# Nanobody variants against a DUF6455 protein

The target is a DUF6455 domain-containing protein from Xanthobacteraceae.

Target sequence: MRVDTIDERLALFRQMMERAGLDPESTTISEEALMAAAQRCLGCRVGEECRTWLRDVPDHHPPAGFCRNVETFAAWVEQQVSEDLARREQAGSVGTGATGVA

Starting nanobody, numbered sequentially along the chain: QLQLQESGPGLVKPSETLSLTCTVSGGSSRLILYAWGWIRQPPGKGLEWIGHIIGNGTTNYNPSLENRVTISVDTSKNQFSLKLSSVTAADTAVYYCAREAKDVSHGSYEVVRGQGTLVTVSS

Here is the predicted structure of the unmutated complex.
């Protein structure tokens, strides 16, 4: 079993986020939340399983159950889906114009 | 694109502390995702890696300098800094800040550096 360097582990962290459909550079994820998630990954012992999973699993796959960040990534994905749906509903209301009674 | 800009005094007196700041902006600039380093080039010599700070706060320093070097980060300003204590004329160099990222697909390091700033140590 090989021991990853910190920068190798950060690269895996970025790839795991991207595979779940998350953008690591997104400003909607706070610096504090991103730091906490990155630190959970740095302490993780399953780097080889992580690499194998990344090779085998397609884009926009649900977060891996072995990952220490599984709950965090799932929550961020759910938030992103909710925000996307809200934008579609707002877009559908464009052009009504005037006097709302609601 | 990613922008790295060094700032700090260009002249430092012997025995004092050299202090530089790197301001990071543009794409791929979130400090916690990468390693952020300092490199220097004395006049007429090659590049010397000083050290880096990784997004979790962990630092690694060149063993030849480690007792004099401190690298720190300020995520609220998207900046990281170098302090090199007890300077002598041998510390005169062009100093560069840099983003370091491992490319696990190719097994190589990618380094993007700033334009550099000359620091002269002189009485």
């Amino acid at each position: 079993m090989r021991v990853d360097t910190i920068d190798e582990r950060l690269a895996l962290f970025r790839q795991m986020m991207e595979r779940a459909g998350l953008d690591p550079e997104s400003t909607t994820i706070s610096e504090e939340a991103l730091m906490a998630a990155a630190q959970r990954c740095l302490g993780c012992r399953v780097g080889e399983e992580c690499r194998t999973w990344l090779r085998d699993v397609p884009d926009h796959h649900p977060p891996a159950g072995f990952c220490r960040n599984v709950e965090t990534f799932a929550a961020w994905v759910e938030q992103q889906v909710s925000e996307d749906l809200a934008r579609r509903e707002q877009a559908g209301s464009v052009g009504t114009g005037a006097t709302g009674v609601a | 694109q990613l922008q790295l800009q060094e700032s700090g005094p260009g002249l430092v007196k012997p025995s004092e502390t050299l202090s530089l700041t790197c301001t990071v902006s543009g794409g791929s600039s979130r400090l916690i995702l990468y390693a952020w380093g300092w490199i220097r080039q004395p006049p007429g010599k090659g590049l010397e890696w000083i050290g880096h700070i990784i997004g979790n706060g962990t630092t690694n320093y060149n063993p030849s300098l480690e007792n004099r070097v401190t690298i720190s980060v300020d995520t609220s300003k998207n900046q990281f800094s170098l302090k090199l204590s007890s300077v002598t004329a041998a510390d005169t160099a062009v100093y560069y800040c840099a983003r370091e990222a491992k490319d696990v697909s190719h097994g190589s390091y990618e380094v993007v550096r700033g334009q550099g700033t000359l620091v002269t140590v002189s009485s």

All structures and changes in binding described here come from computation, not experiment.

## Contacts across the three CDRs

The first variant carries R30->Y and Y34->T in the binder's CDR1, and it is predicted to destabilize the complex. In the parent sequence, R30 hydrogen-bonds to the backbone of target loop residues P24, S26 and I29 and forms a salt bridge with target E31. Binder Y34 lies against target R14 and hydrogen-bonds to target E25. The variant cannot be placed reliably on the target. Losing this polar network is a plausible cause, though the two edits cannot be judged separately.

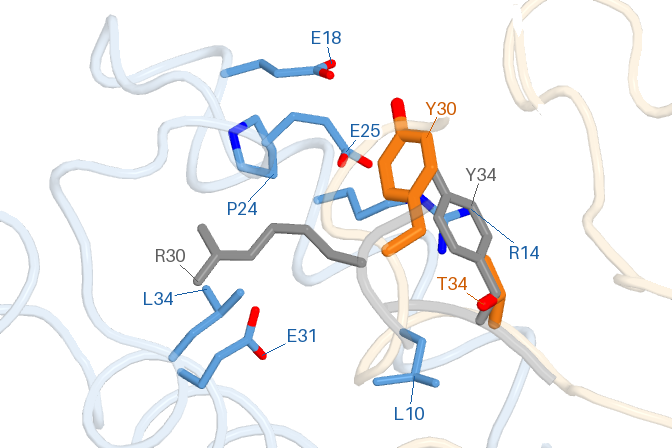
R30->Y and Y34->T laid onto the parent's pose, with old side chains in gray, new ones in orange, and target residues including R14, P24, E25 and E31 in blue. Each close-up shows one of several predicted models, with close polar atoms joined by dashes; some don't hold up in repeat predictions, and the text doesn't count them.

Y109->F, in CDR3, is predicted to be harmless but brings no gain, so it is not kept. The tyrosine hydrogen-bonds to target D7, which a phenylalanine side chain cannot do. That bond may matter little, although the variant's binding geometry is uncertain.

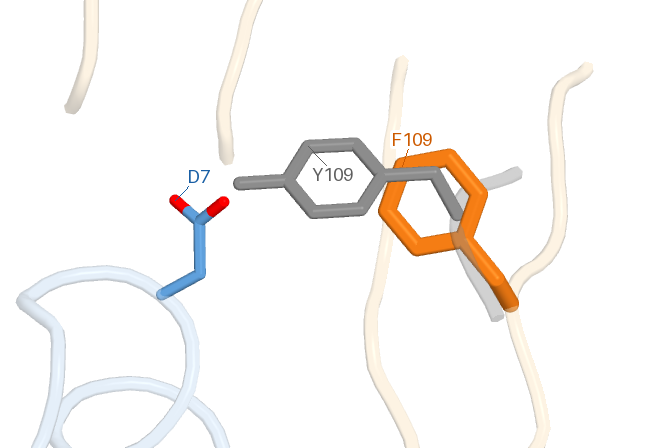
Y109->F beside target D7.

With G55->Q in CDR2, the nanobody is less likely to bind, by the model. The glycine only grazes target L10, and the glutamine variant has no dependable pose. One possibility is that a polar amide is poorly suited to the largely nonpolar surface nearby.

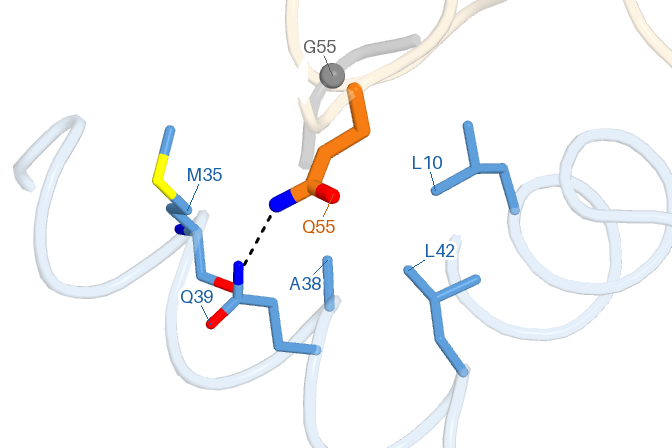
G55->Q near target L10, M35, A38, Q39 and L42.

Pairing R30->S with Y34->H is computed to be unfavorable, and the starting design remains the parent sequence. The new contacts cannot be read with confidence. Serine is probably too short to span the target loop and E31 as arginine does, and histidine may not reach target E25.

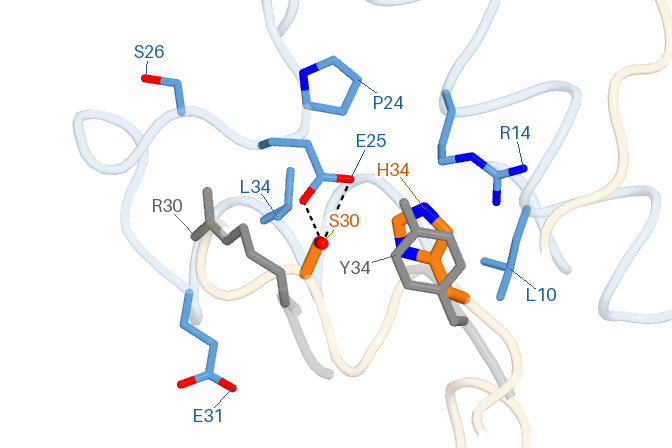
R30->S and Y34->H with target R14, P24, E25, S26 and E31.

The edit G55->F is predicted to stabilize the complex greatly, and it enters the parent sequence. Where glycine offered almost nothing, the ring lies against M35, A38, Q39 and L42 on a target helix. Other contacts appear too: binder I32 with target E31, binder L33 with target E25, and binder H52 with target I6. Since glutamine was unfavorable here, the gain probably comes from covering this patch with a hydrophobic side chain, not simply from filling space.

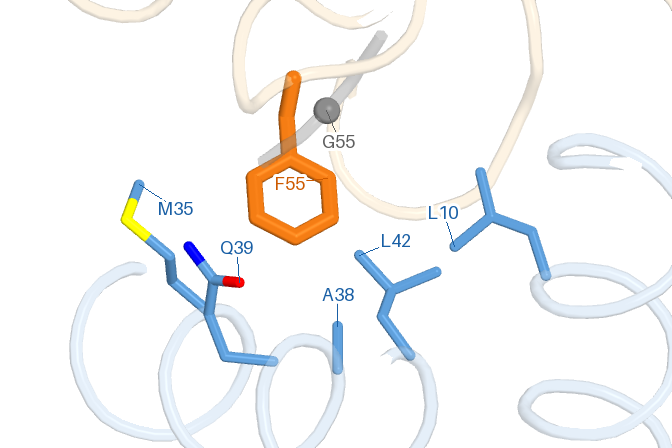
G55->F near target L10, M35, A38, Q39 and L42.

In CDR3, V104->N is computed to be about neutral and is not carried forward. Valine rests on target L12, and its backbone hydrogen-bonds to target Q15, whereas asparagine only skims that helix. Binder H52 also loses its contact with target D7, binder K102 its salt bridge to D7, and binder D103 its hydrogen bond to Q15. The contacts do not explain why these losses cost so little.

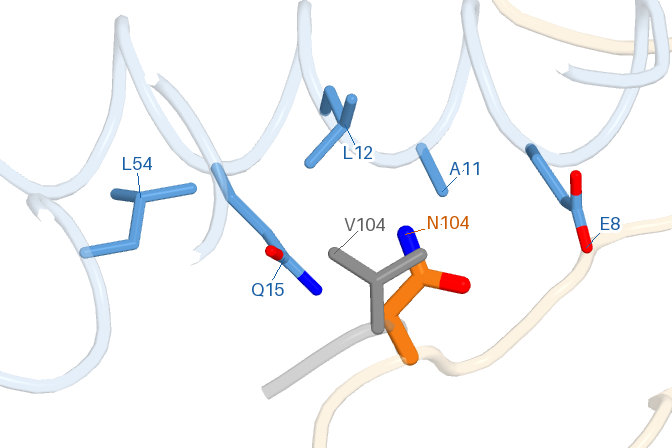
V104->N with target E8, A11, L12 and Q15.

A variant combining R30->Y in CDR1 with T58->W in CDR2 is predicted to be harmful. Tyrosine keeps only the contact with target E25, giving up arginine's backbone hydrogen bonds and salt bridge. Tryptophan retains threonine's contact with target I6 and also reaches target L42. The lost arginine network looks the likelier cause, but neither edit is tested alone.

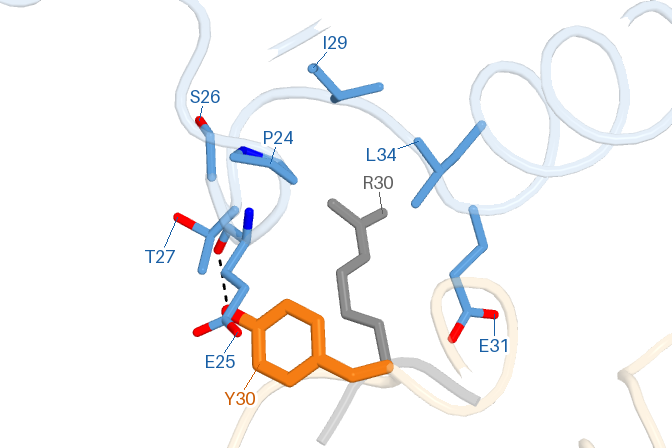
R30->Y with target P24, E25, S26, I29 and E31.

## The CDR1 surface and CDR3 position 102

Together, I32->L and K102->Y make the nanobody far less likely to bind, by the model. In the parent sequence, I32 nestles against target E31, L34 and M35, while K102 forms salt bridges with target D7 and E8. With no trustworthy pose, this variant alone cannot tell us which edit is responsible.

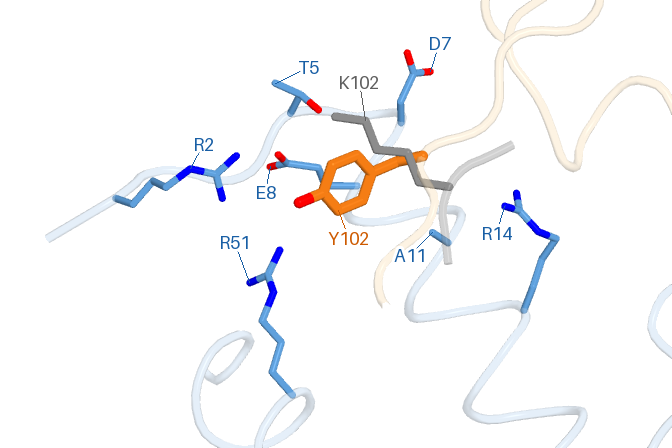
K102->Y with target residues including D7, E8, A11 and R14.

The pair S28->T and K102->Q leaves predicted stability about the same, and the parent sequence stands. Binder position 28 only brushes target E25 with either side chain. Glutamine at 102 replaces the salt bridges with a hydrogen bond to target D7, while keeping contact with E8 and the backbone hydrogen bond to target R14. Binder R30 also loses its bond to target P24. A positive charge at 102 appears dispensable, despite its acidic neighbors.

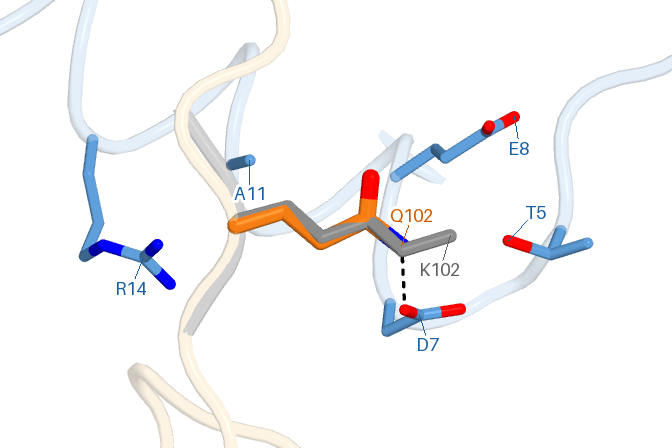
K102->Q with target T5, D7, E8, A11 and R14.

Enlarging the CDR1 aromatic with Y34->W is computed to be unfavorable. Like tyrosine, tryptophan lies against target R14 and hydrogen-bonds to target E25, so the contacts do not account for the difference.

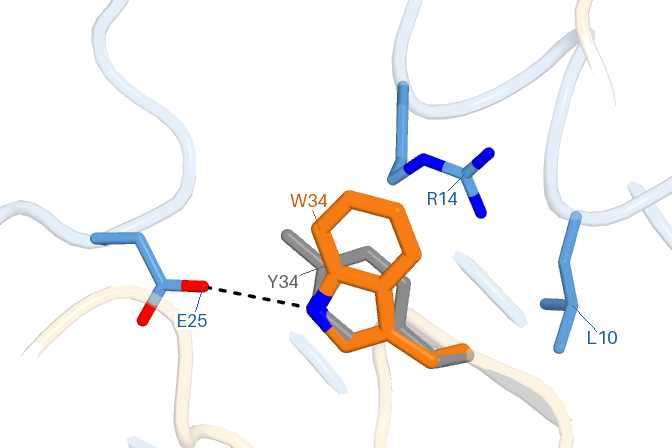
Y34->W with target L10, R14 and E25.

On its own, I32->L is predicted to destabilize the complex severely. Isoleucine sits against target E31, L34 and M35, but the leucine variant has no well-defined pose. The two residues have the same size and differ in branching, which suggests a site that is selective for shape. This edit could be enough to explain the earlier result with K102->Y.

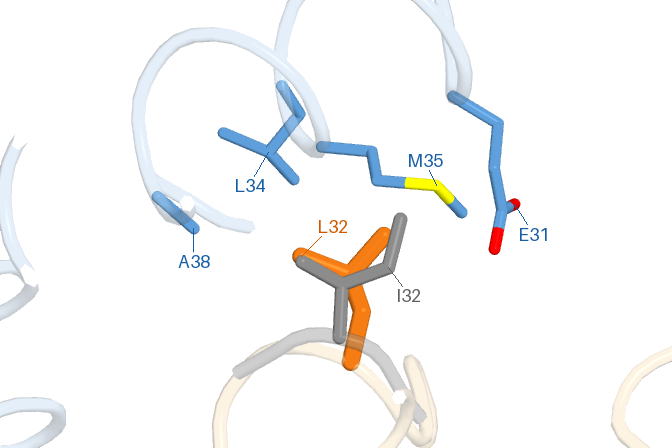
I32->L with target E31, L34, M35 and A38.

On its own, K102->Y is predicted to be helpful, and it joins the parent sequence alongside F55. Tyrosine gives up the salt bridges but lies along target D7 and E8, extends to A11 and keeps the backbone bond to R14. Binder Y109 gains packing against D7, while binder H52 leaves D7 and binder D103 and V104 lose their hydrogen bonds to target Q15. The ring's broader cover of the helix may be worth more than the ion pairs, a benefit evidently masked when I32->L was present.

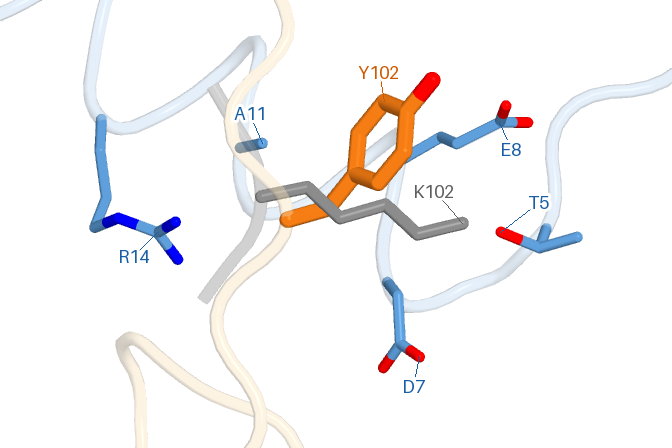
K102->Y with target T5, D7, E8, A11 and R14.

## Along the target's helices

Two CDR2 edits, N56->K and N60->F, are together computed to be unfavorable. Binder N56 hydrogen-bonds to target Q39, whereas lysine leans on target M35 instead. At position 60, a marginal contact with target I6 gives way to no consistent contact at all. Nearby packing shifts as well: binder I54 trades target L42 for D7, binder F55 gains target L10, and binder I32 and L33 lose target E31 and E25, respectively. The missing hydrogen bond may contribute, but the effects are entangled.

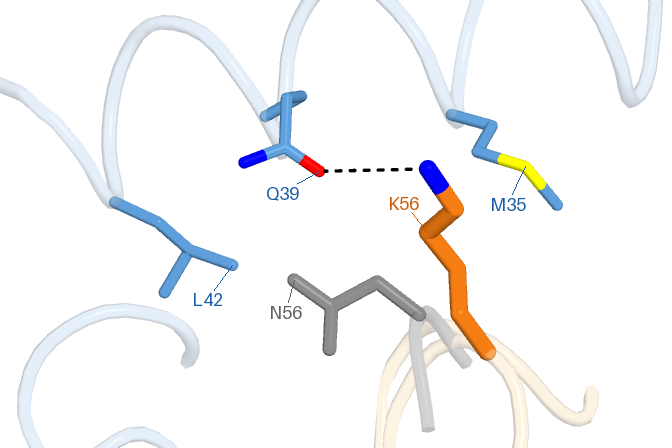
N56->K with target M35, Q39 and L42.

I32->F is predicted to be very harmful. The ring touches the same target residues as isoleucine, E31, L34 and M35, but binder R30 loses its salt bridge to E31, its hydrogen bond to target P24 and its contact with target E25. New contacts from binder I54 to target D7 and from binder V104 to target Q15 do not compensate. The extra bulk probably disturbs the neighboring arginine, again pointing to a tight shape requirement at 32.

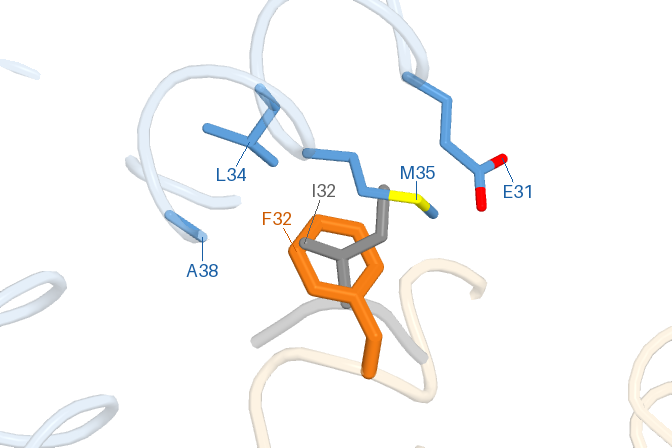
I32->F with target E31, L34, M35 and A38.

By the model, the T58->N variant is less likely to bind. Threonine sits against target I6, which asparagine scarcely reaches. The hydrogen bond from binder N56 to target Q39 and the contact between binder Y102 and target D7 also disappear. Threonine's methyl group may suit the isoleucine better than an amide does.

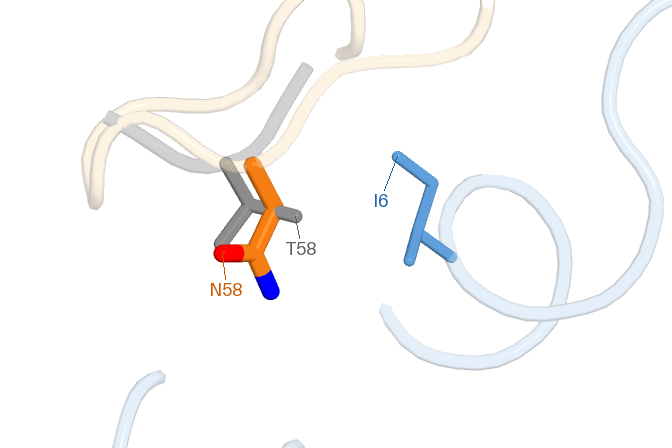
T58->N beside target I6.

In CDR1, A35->Y is computed to be strongly unfavorable. The alanine is only just in reach of target D7 and L10, and the variant cannot be positioned with confidence. There may be no room for a ring here, although no clash is established.

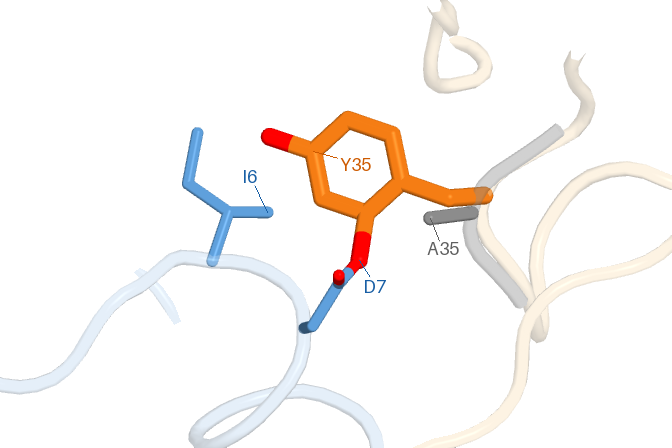
A35->Y with target I6 and D7.

Combining V104->I and Y109->F in CDR3 is predicted to stabilize the complex, and both edits are kept. Isoleucine retains valine's contacts with target A11 and L12 but not Q15. Phenylalanine stays against target D7 without the hydrogen bond, and binder T58 loses its contact with target I6. These changes do not readily explain a gain, though a better hydrophobic fit is possible. Y109->F was neutral alone, but in an earlier parent sequence, so the credit cannot go to I104 with certainty.

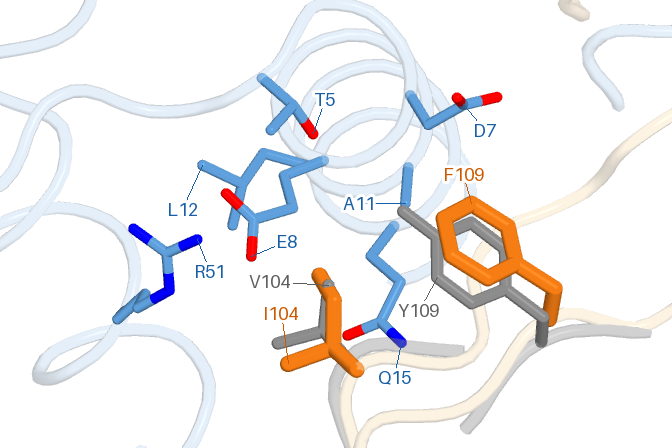
V104->I and Y109->F with target residues including D7, A11, L12 and Q15.

## The whole interface

The best design carries G55->F, K102->Y, V104->I and Y109->F. It is far more likely to bind than the starting nanobody, by the model, and its interface is predicted with confidence.

Final sequence: QLQLQESGPGLVKPSETLSLTCTVSGGSSRLILYAWGWIRQPPGKGLEWIGHIIFNGTTNYNPSLENRVTISVDTSKNQFSLKLSSVTAADTAVYYCAREAYDISHGSFEVVRGQGTLVTVSS

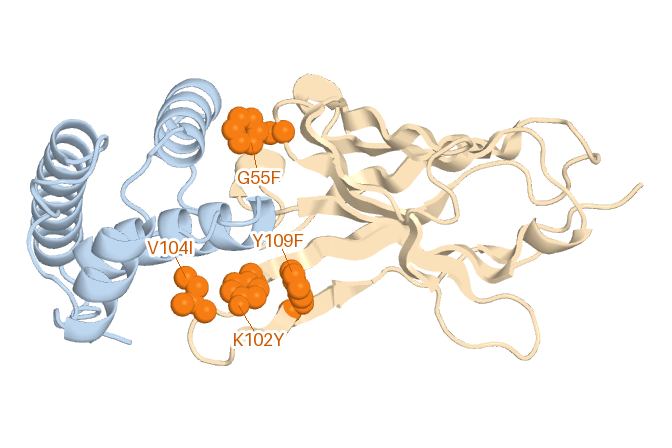
The final complex, with the target in pale blue, the binder in pale orange, and the side chains that differ from the start as orange spheres.

In CDR1, the predictions favor arginine at 30 to link the target's loop backbone with E31, and isoleucine at 32 against target L34 and M35. Binder L33, never varied, sits among target F13, R14 and P24, and tyrosine is preferred at 34, between target R14 and E25. In CDR2, they favor a hydrophobic ring at 55 over target M35, A38 and L42, the largest predicted gain, with binder N56 hydrogen-bonding to target Q39. In CDR3, they favor aromatic and aliphatic side chains at 102, 104 and 109 along the target helix from D7 to L12, where the acidic residues do not appear to need a positive partner at 102.

The predictions argue against leucine or phenylalanine at binder position 32, tryptophan at 34, a large ring at 35, and polar amides at 55 and 58. Every variant that replaces R30 is also computed to be unfavorable, though each carries a second edit.